# A minibinder interface with a PA2817 family protein

The target is a PA2817 family protein from Teredinibacter, or possibly one domain of it. Its site is largely helical and combines acidic, aromatic and aliphatic side chains with adjoining loops.

Target sequence: MSDVLGAEYRDFHQQLVIELQAKIKTLPPFNSTETGIIDPDNALFVTRLNALASDLNAQEDGVPLGQWLVSNVIMRYPHITPEIPRDLFWFFGGDCMHFLGEEEIEKFQQLEEAFHDNTATSDNPHTYASLRTALFGVRKLFKAP

Starting 63-residue minibinder: SFFEDYSDEEIEELVEEFLEEMEEKGLEGNPVKKRIYFKKFIRERRIFSSEAFQRLYEIVKSR

Modelled complex:
């Protein structure tokens, strides 16, 4: 699925997962080896998080595993939910799309279409990250009620 | 899952609906647009089941 938009698009989301993995490991219960190791649900979560972060592409672009991980954060670790980049809710889809607003959905669609069109038609195409910054970097307009 | 399960008949009906919408938009041969519009289709119909998402996408990407 991510291969349709290319390796740059996939690598962008892979990096988001790696950064999320690192952040999660600084938060309870995952910041304590005793707590994280003893509880089998916490151990399973970390195992699957590590697998997703190691190779997003090997897991069908992480869609089944990513959807599971996001759902588990929401259900079991709600203090971690704010740390999940909104891009990953869009990228994985499924249950977590419930949390995206209509404005966010329109911007993610615009971003993906702009990236596709720019890559297909430009001699010097903008990167996915730069197009994302153009659409979401005006944060005051995005967050304004 | 958090959300309702879908029968095989419901899945097939949704697949047909999605593919008809793509045909009406003239986008049936565009895999990038299919991917983009599939997620919009899911959101607009409030299909919040990850199982349904996975089942639907596997079918629509092959057709």

All structures and binding effects here are computed estimates that await experimental confirmation. Each round mutates the best design so far, called the reference, and is compared with it. Mutated residues belong to the binder and their contact partners to the target. Mutations are carried forward only where stated.

## Helix 2 and the start of helix 3

Round 1 changes Pro31 to Arg, Lys39 to Arg and Ser50 to Ala. Pro31 grazes target Val4, Lys39 lies against Trp90 and hydrogen-bonds to its backbone, and Ser50 hydrogen-bonds to Gln67 and Asp95. The predicted verdict is reduced binding. No reliable pose emerges, and the loss cannot be assigned to one mutation.

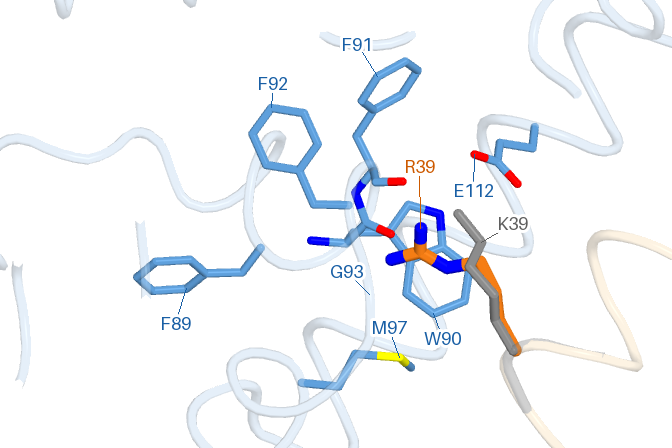
Lys39 to Arg, overlaid on the reference pose near target Trp90 and Phe91, with the old side chain gray, the new orange and target residues blue. Only one of the repeated predictions is pictured each time, with dashes for its possible hydrogen bonds; only those that persist from model to model count as bonds in the text.

Round 2 changes only Ser50, the partner of target Gln67 and Asp95, to Tyr. Given this mutation, the binder is expected to bind worse. Its placement is uncertain, but a bulky ring may not fit where serine makes close hydrogen bonds.

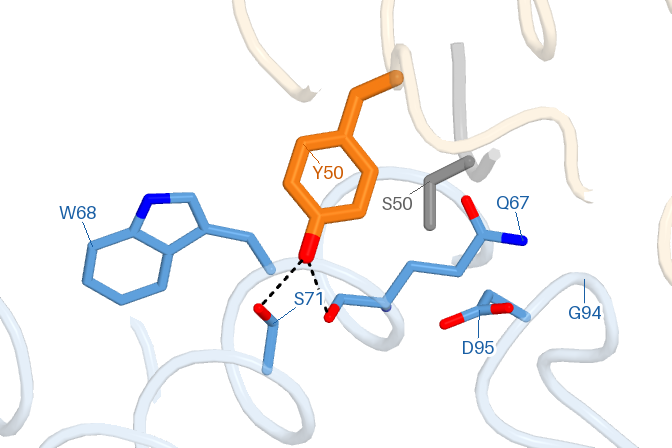
Ser50 to Tyr, near target Gln67 and Asp95.

Round 3 changes Val32 to Thr, Arg35 to Leu and Lys39 to Leu. Val32 touches target Val4, Leu5 and His116, Arg35 bonds to Tyr9 and Glu112, and Lys39 engages Trp90. If these were made, predicted binding would be severely compromised. The pose is unresolved, although leucine cannot supply either basic residue's polar bonds.

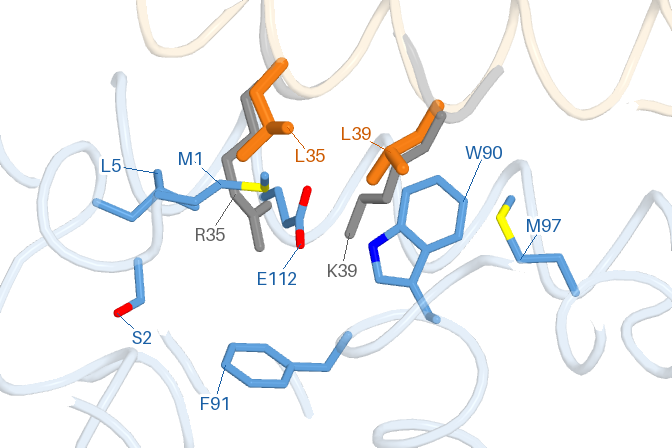
Arg35 to Leu and Lys39 to Leu, overlaid on the reference pose near target Trp90 and Glu112.

Round 4 changes Tyr37 to Phe, Lys39 to Ile and Lys40 to Thr. Tyr37 brushes target Glu113, Lys39 bonds to the Trp90 backbone, and Lys40 rests against Gln109. Once these are introduced, the modelled interaction weakens greatly. No dependable pose results; losing the hydrogen-bond donor at position 39 may contribute.

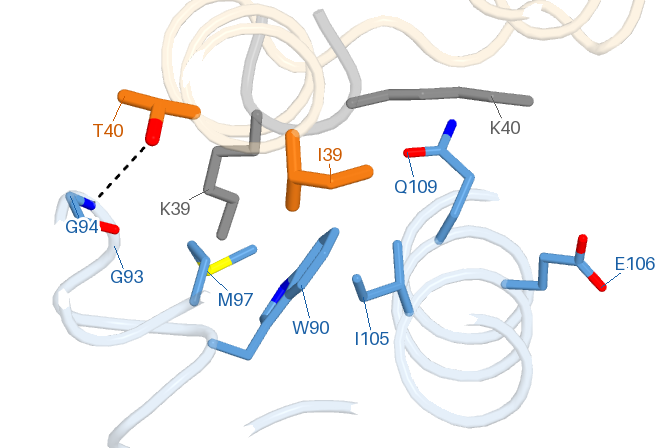
Lys39 to Ile and Lys40 to Thr, near target Trp90 and Gln109.

## Around target Leu100 and Glu102

Round 5 changes Glu20 to Arg, Arg43 to Tyr and Lys61 to Glu. Only Arg43 has steady contacts, bonding to the target's Leu100 backbone, pairing with Glu102 and touching Ile105. The computed verdict is greatly improved binding, and this variant becomes the reference. Tyr43 lies against those same residues and hydrogen-bonds to the Leu100 and Glu102 backbone, while binder Tyr37 and Lys40 gain bonds to target Gln109. A ring tipped with a hydroxyl plausibly suits this exposed backbone, though this round alone cannot apportion credit.

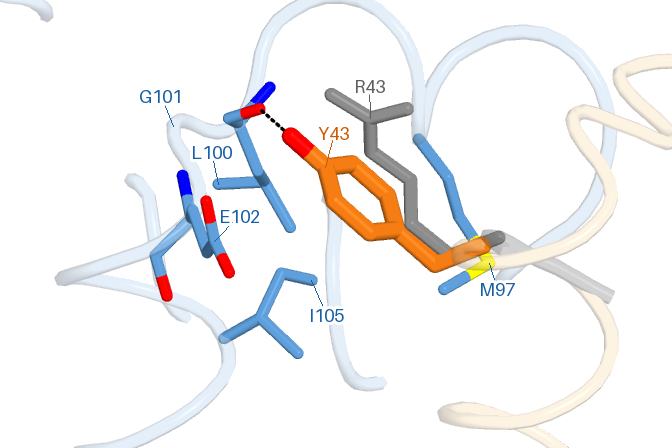
Arg43 to Tyr, near target Leu100, Glu102 and Ile105.

Round 6 returns Tyr43, which contacts target Leu100, Glu102 and Ile105, to Arg. With this reversion, the binder is predicted to bind far worse. The arginine turns to target Trp90 and Glu112, and the new bonds to Gln109 disappear. Because binder Arg20 and Glu61 remain, the comparison isolates a large contribution from tyrosine.

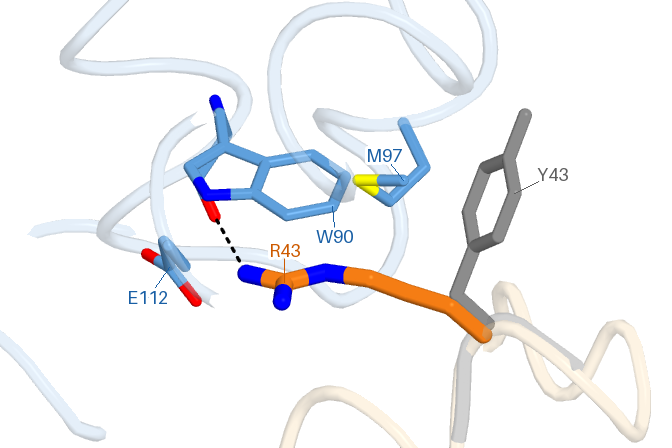
Tyr43 to Arg, with the reference overlaid on the new pose near target Trp90, Met97 and Glu112.

Round 7 changes Lys33 to Glu, Tyr43 to Trp and Ser50 to Met. Lys33 pairs with target Glu113, Tyr43 bonds to Leu100 and Glu102, and Ser50 to the Asp95 backbone. If these were made, binding would be expected to suffer badly. Glu33 faces the like charge of Glu113, Trp43 bonds to the Met97 and Leu100 backbone, and Met50 touches Pro64 and Gln67 without hydrogen bonding. Repulsion and altered backbone bonding could both contribute.

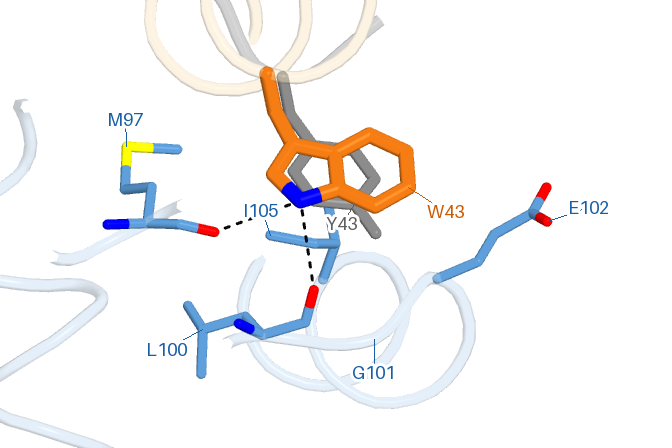
Tyr43 to Trp, near target Met97, Leu100 and Glu102.

## The contact faces of helices 2 and 3

Round 8 changes Lys39 to Glu, Phe48 to Tyr and Gln54 to Phe. Lys39 bonds to the target's Trp90 and Phe91 backbone, Phe48 covers Asp95, Met97 and His98, and Gln54 meets Pro64 and Gln67. Once these are introduced, the predicted interaction weakens sharply. The binder cannot be placed reliably, but glutamate is probably a poor partner for backbone carbonyls.

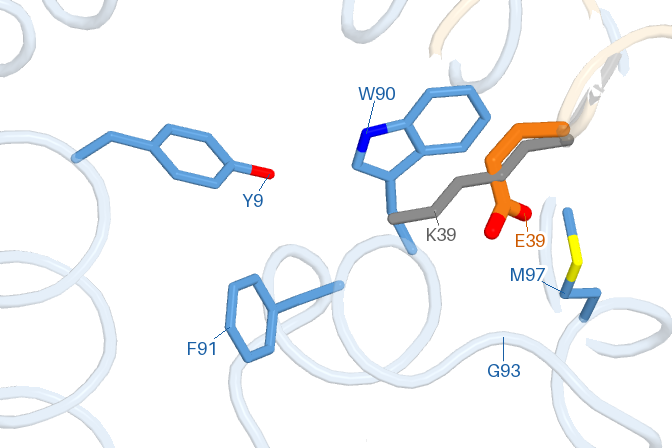
Lys39 to Glu, overlaid on the reference pose near target Trp90 and Phe91.

Round 9 changes Tyr37, which hydrogen-bonds to target Gln109 and Glu113, to His. The modelled verdict is reduced binding. His37 touches both but bonds only to Glu113, and binder Lys33 loses its salt bridge. The shorter side chain may be unable to bridge these partners.

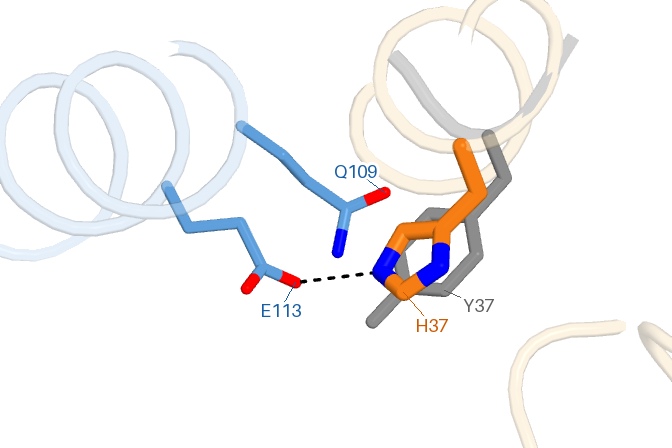
Tyr37 to His, near target Gln109 and Glu113.

Round 10 changes Val32 to Ile, Lys40 to Gln and Glu58 to Asn. Val32 contacts target Val4, Leu5 and His116, Lys40 bonds to Glu106 and Gln109, and Glu58 has no stable partner. Given these mutations, the binder is expected to bind much worse. Ile32 loses Leu5, Gln40 only skims Ile105 and Gln109, and Asn58 stays unengaged. The missing salt bridge to Glu106 is one plausible cause.

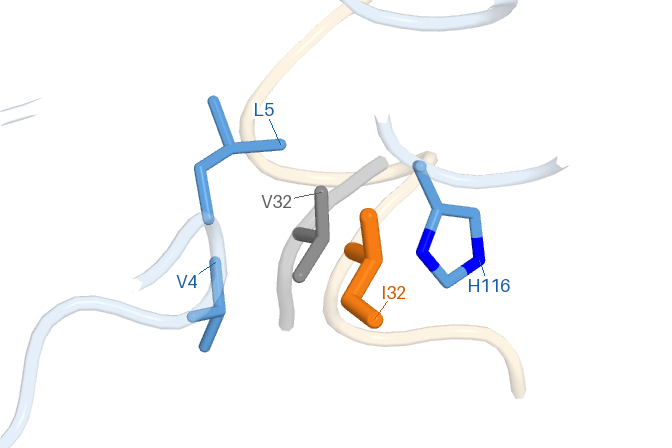
Val32 to Ile, near target Val4, Leu5 and His116.

Round 11 changes Gln54, which rests on target Pro64 and hydrogen-bonds to Gln67, to Glu. If this were made, predicted binding would be compromised. Glu54 holds no lasting contact, suggesting that the neutral, hydrogen-donating amide matters beyond its shape.

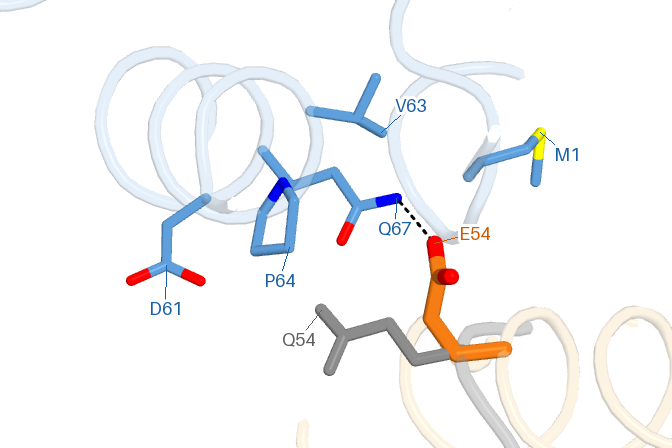
Gln54 to Glu, near target Pro64 and Gln67.

Round 12 changes Lys39 to Arg, Phe48 to Leu and Tyr57 to His. Lys39 engages target Trp90 and Phe91, Phe48 covers Asp95, Met97 and His98, and Tyr57 touches Met1. Once these are introduced, the computed interaction weakens. Arg39 keeps the backbone bonds and adds Met97, Leu48 retains only His98, and His57 shifts to Asp61. Reduced packing at position 48 may be responsible.

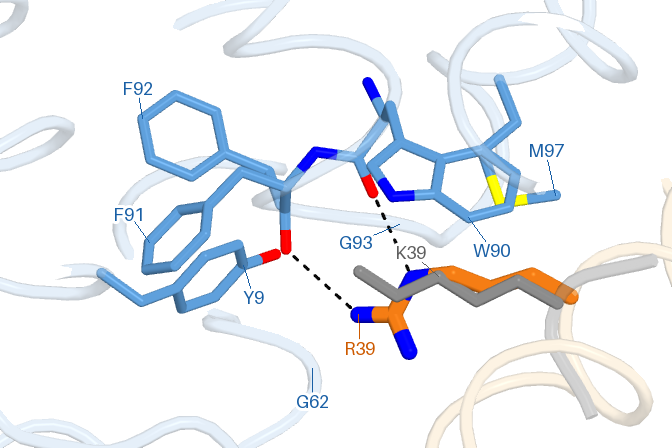
Lys39 to Arg, near target Trp90, Phe91 and Met97.

Round 13 changes only Lys39, bonded to the target's Trp90 and Phe91 backbone, to Arg. The predicted verdict is improved binding, and the variant becomes the reference. Arg39 preserves those bonds and reaches target Met97, while binder Arg35 gains a salt bridge to Glu112. The broad guanidinium group probably adds packing while still donating hydrogen bonds. This points to the accompanying mutations as the liabilities in rounds 1 and 12.

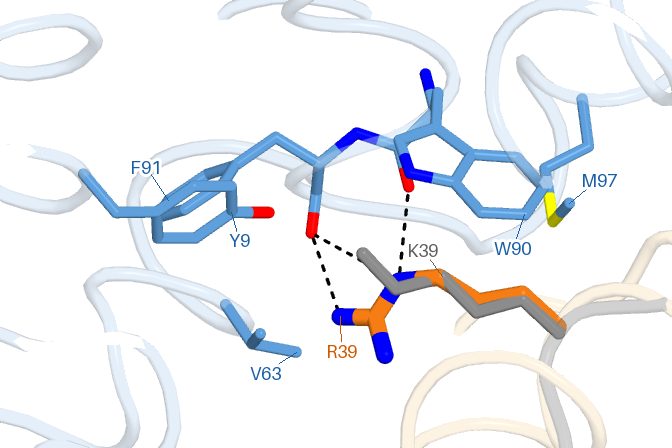
Lys39 to Arg, near target Tyr9, Trp90, Phe91 and Met97.

## Around target Tyr9, Glu112 and Glu113

Round 14 changes Arg35 to Lys, Phe53 to Leu and Tyr57 to Asn. Arg35 engages target Tyr9, Phe91 and Glu112, Phe53 covers Val63, Gly93, Gly94 and Met97, and Tyr57 now bonds to Asp61. Given these mutations, the binder is predicted to bind far worse. Lys35 touches only Val4, while Leu53 and Asn57 disengage, perhaps because all are too short for the original contacts.

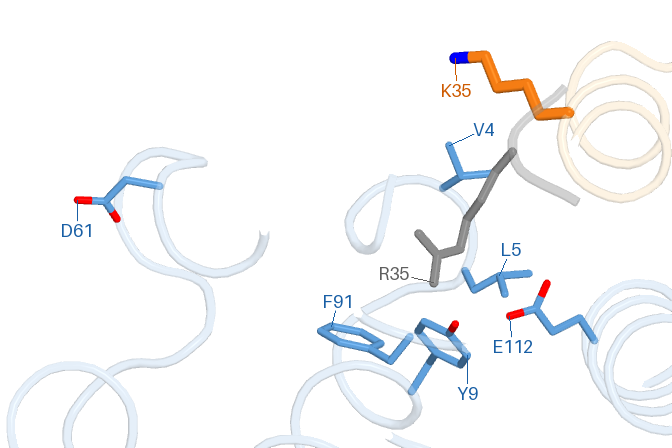
Arg35 to Lys, near target Val4, Tyr9 and Glu112.

Round 15 changes Phe2 to Ile, Arg35 to Ala and Tyr37 to Arg. Phe2 has no stable partner, Arg35 bonds to target Tyr9 and Glu112, and Tyr37 to Gln109 and Glu113. If these were made, modelled binding would be compromised. Ile2 stays unengaged, Ala35 touches Val4, and Arg37 pairs with Glu113 as binder Lys33 loses that salt bridge. The exchange apparently does not offset the lost bonds.

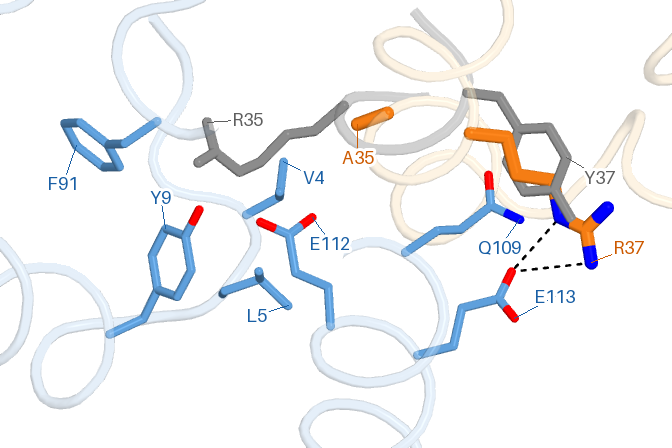
Arg35 to Ala and Tyr37 to Arg, near target Tyr9, Glu112 and Glu113.

Round 16 changes only Arg35, the partner of target Tyr9, Phe91 and Glu112, to Ala. Once this is introduced, the predicted interaction weakens. Ala35 scarcely reaches Val4, and binder Pro31, Val32 and Ile36 each lose some packing, suggesting that arginine helps seat this end of the helix.

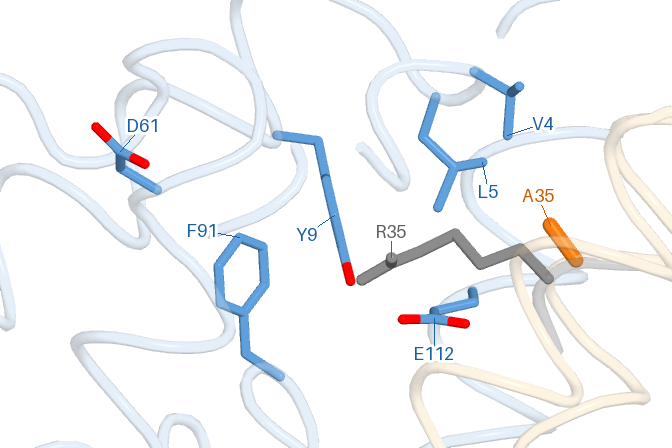
Arg35 to Ala, near target Tyr9, Phe91 and Glu112.

Round 17 changes only Tyr37, hydrogen-bonded to target Gln109 and Glu113, to Arg. The computed verdict is reduced binding. Arg37 makes no persistent contact, so a flexible cation seems a poor substitute for a rigidly held hydroxyl, even beside an acidic surface.

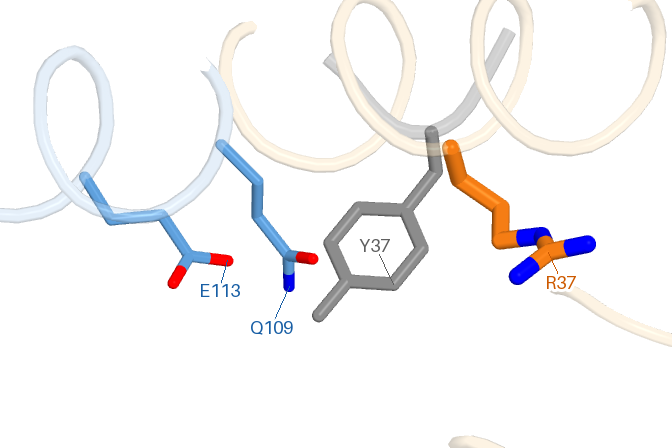
Tyr37 to Arg, near target Gln109 and Glu113.

Round 18 changes Phe2 to Ile, Arg35 to Ala and Ile59 to Leu. Only Arg35 has steady contacts, with target Tyr9, Phe91 and Glu112. Given these mutations, the binder is expected to bind worse. Ala35 touches Met1, and Ile2 and Leu59 remain unengaged. As in round 16, removing arginine could account for the loss.

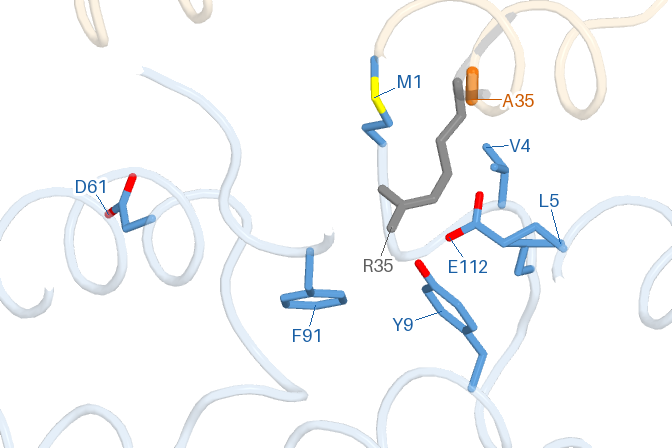
Arg35 to Ala, near target Met1, Tyr9 and Glu112.

## The whole interface

The best design, from round 13, carries Glu20 to Arg, Lys39 to Arg, Arg43 to Tyr and Lys61 to Glu. It is predicted to bind far better than the starting design, with a confidently modelled interface.

Final sequence: SFFEDYSDEEIEELVEEFLREMEEKGLEGNPVKKRIYFRKFIYERRIFSSEAFQRLYEIVESR

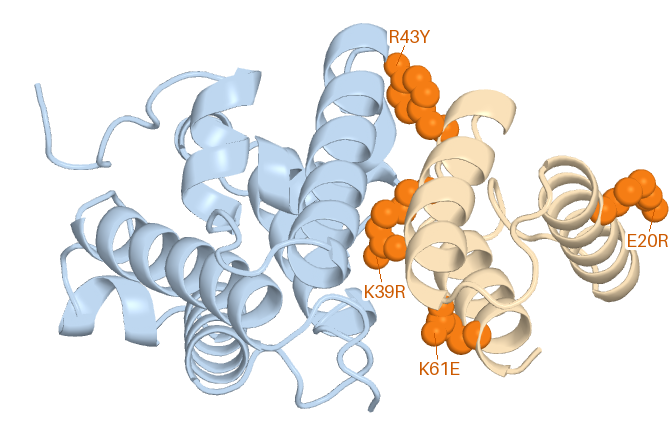
The final complex, with the target pale blue, the binder pale orange and side chains that differ from the start as orange spheres.

The predictions favor a binder whose helix 2 combines packing with hydrogen bonds. Single mutations support Tyr43 against the target's Leu100 and Glu102 backbone, Arg39 against the Trp90 and Phe91 backbone, Arg35 between Tyr9 and Glu112, and Tyr37 across Gln109 and Glu113. On helix 3 they support a small polar Ser50 and a neutral Gln54 beside target Gln67. Combined mutations suggest, less firmly, keeping the binder's compact Val32, cationic Lys33 and Lys40, and aromatic Phe48, Phe53 and Tyr57.

The predictions disfavor bulk at binder position 50, an acid at 54, and shortening Arg35 or Tyr37. Acids at 33 or 39 and aliphatic residues at 39 also appear unfavorable, though only tested in combination. Charge complementarity alone is an incomplete guide to this acidic site: at positions 37 and 43, tyrosine is predicted to serve better than arginine.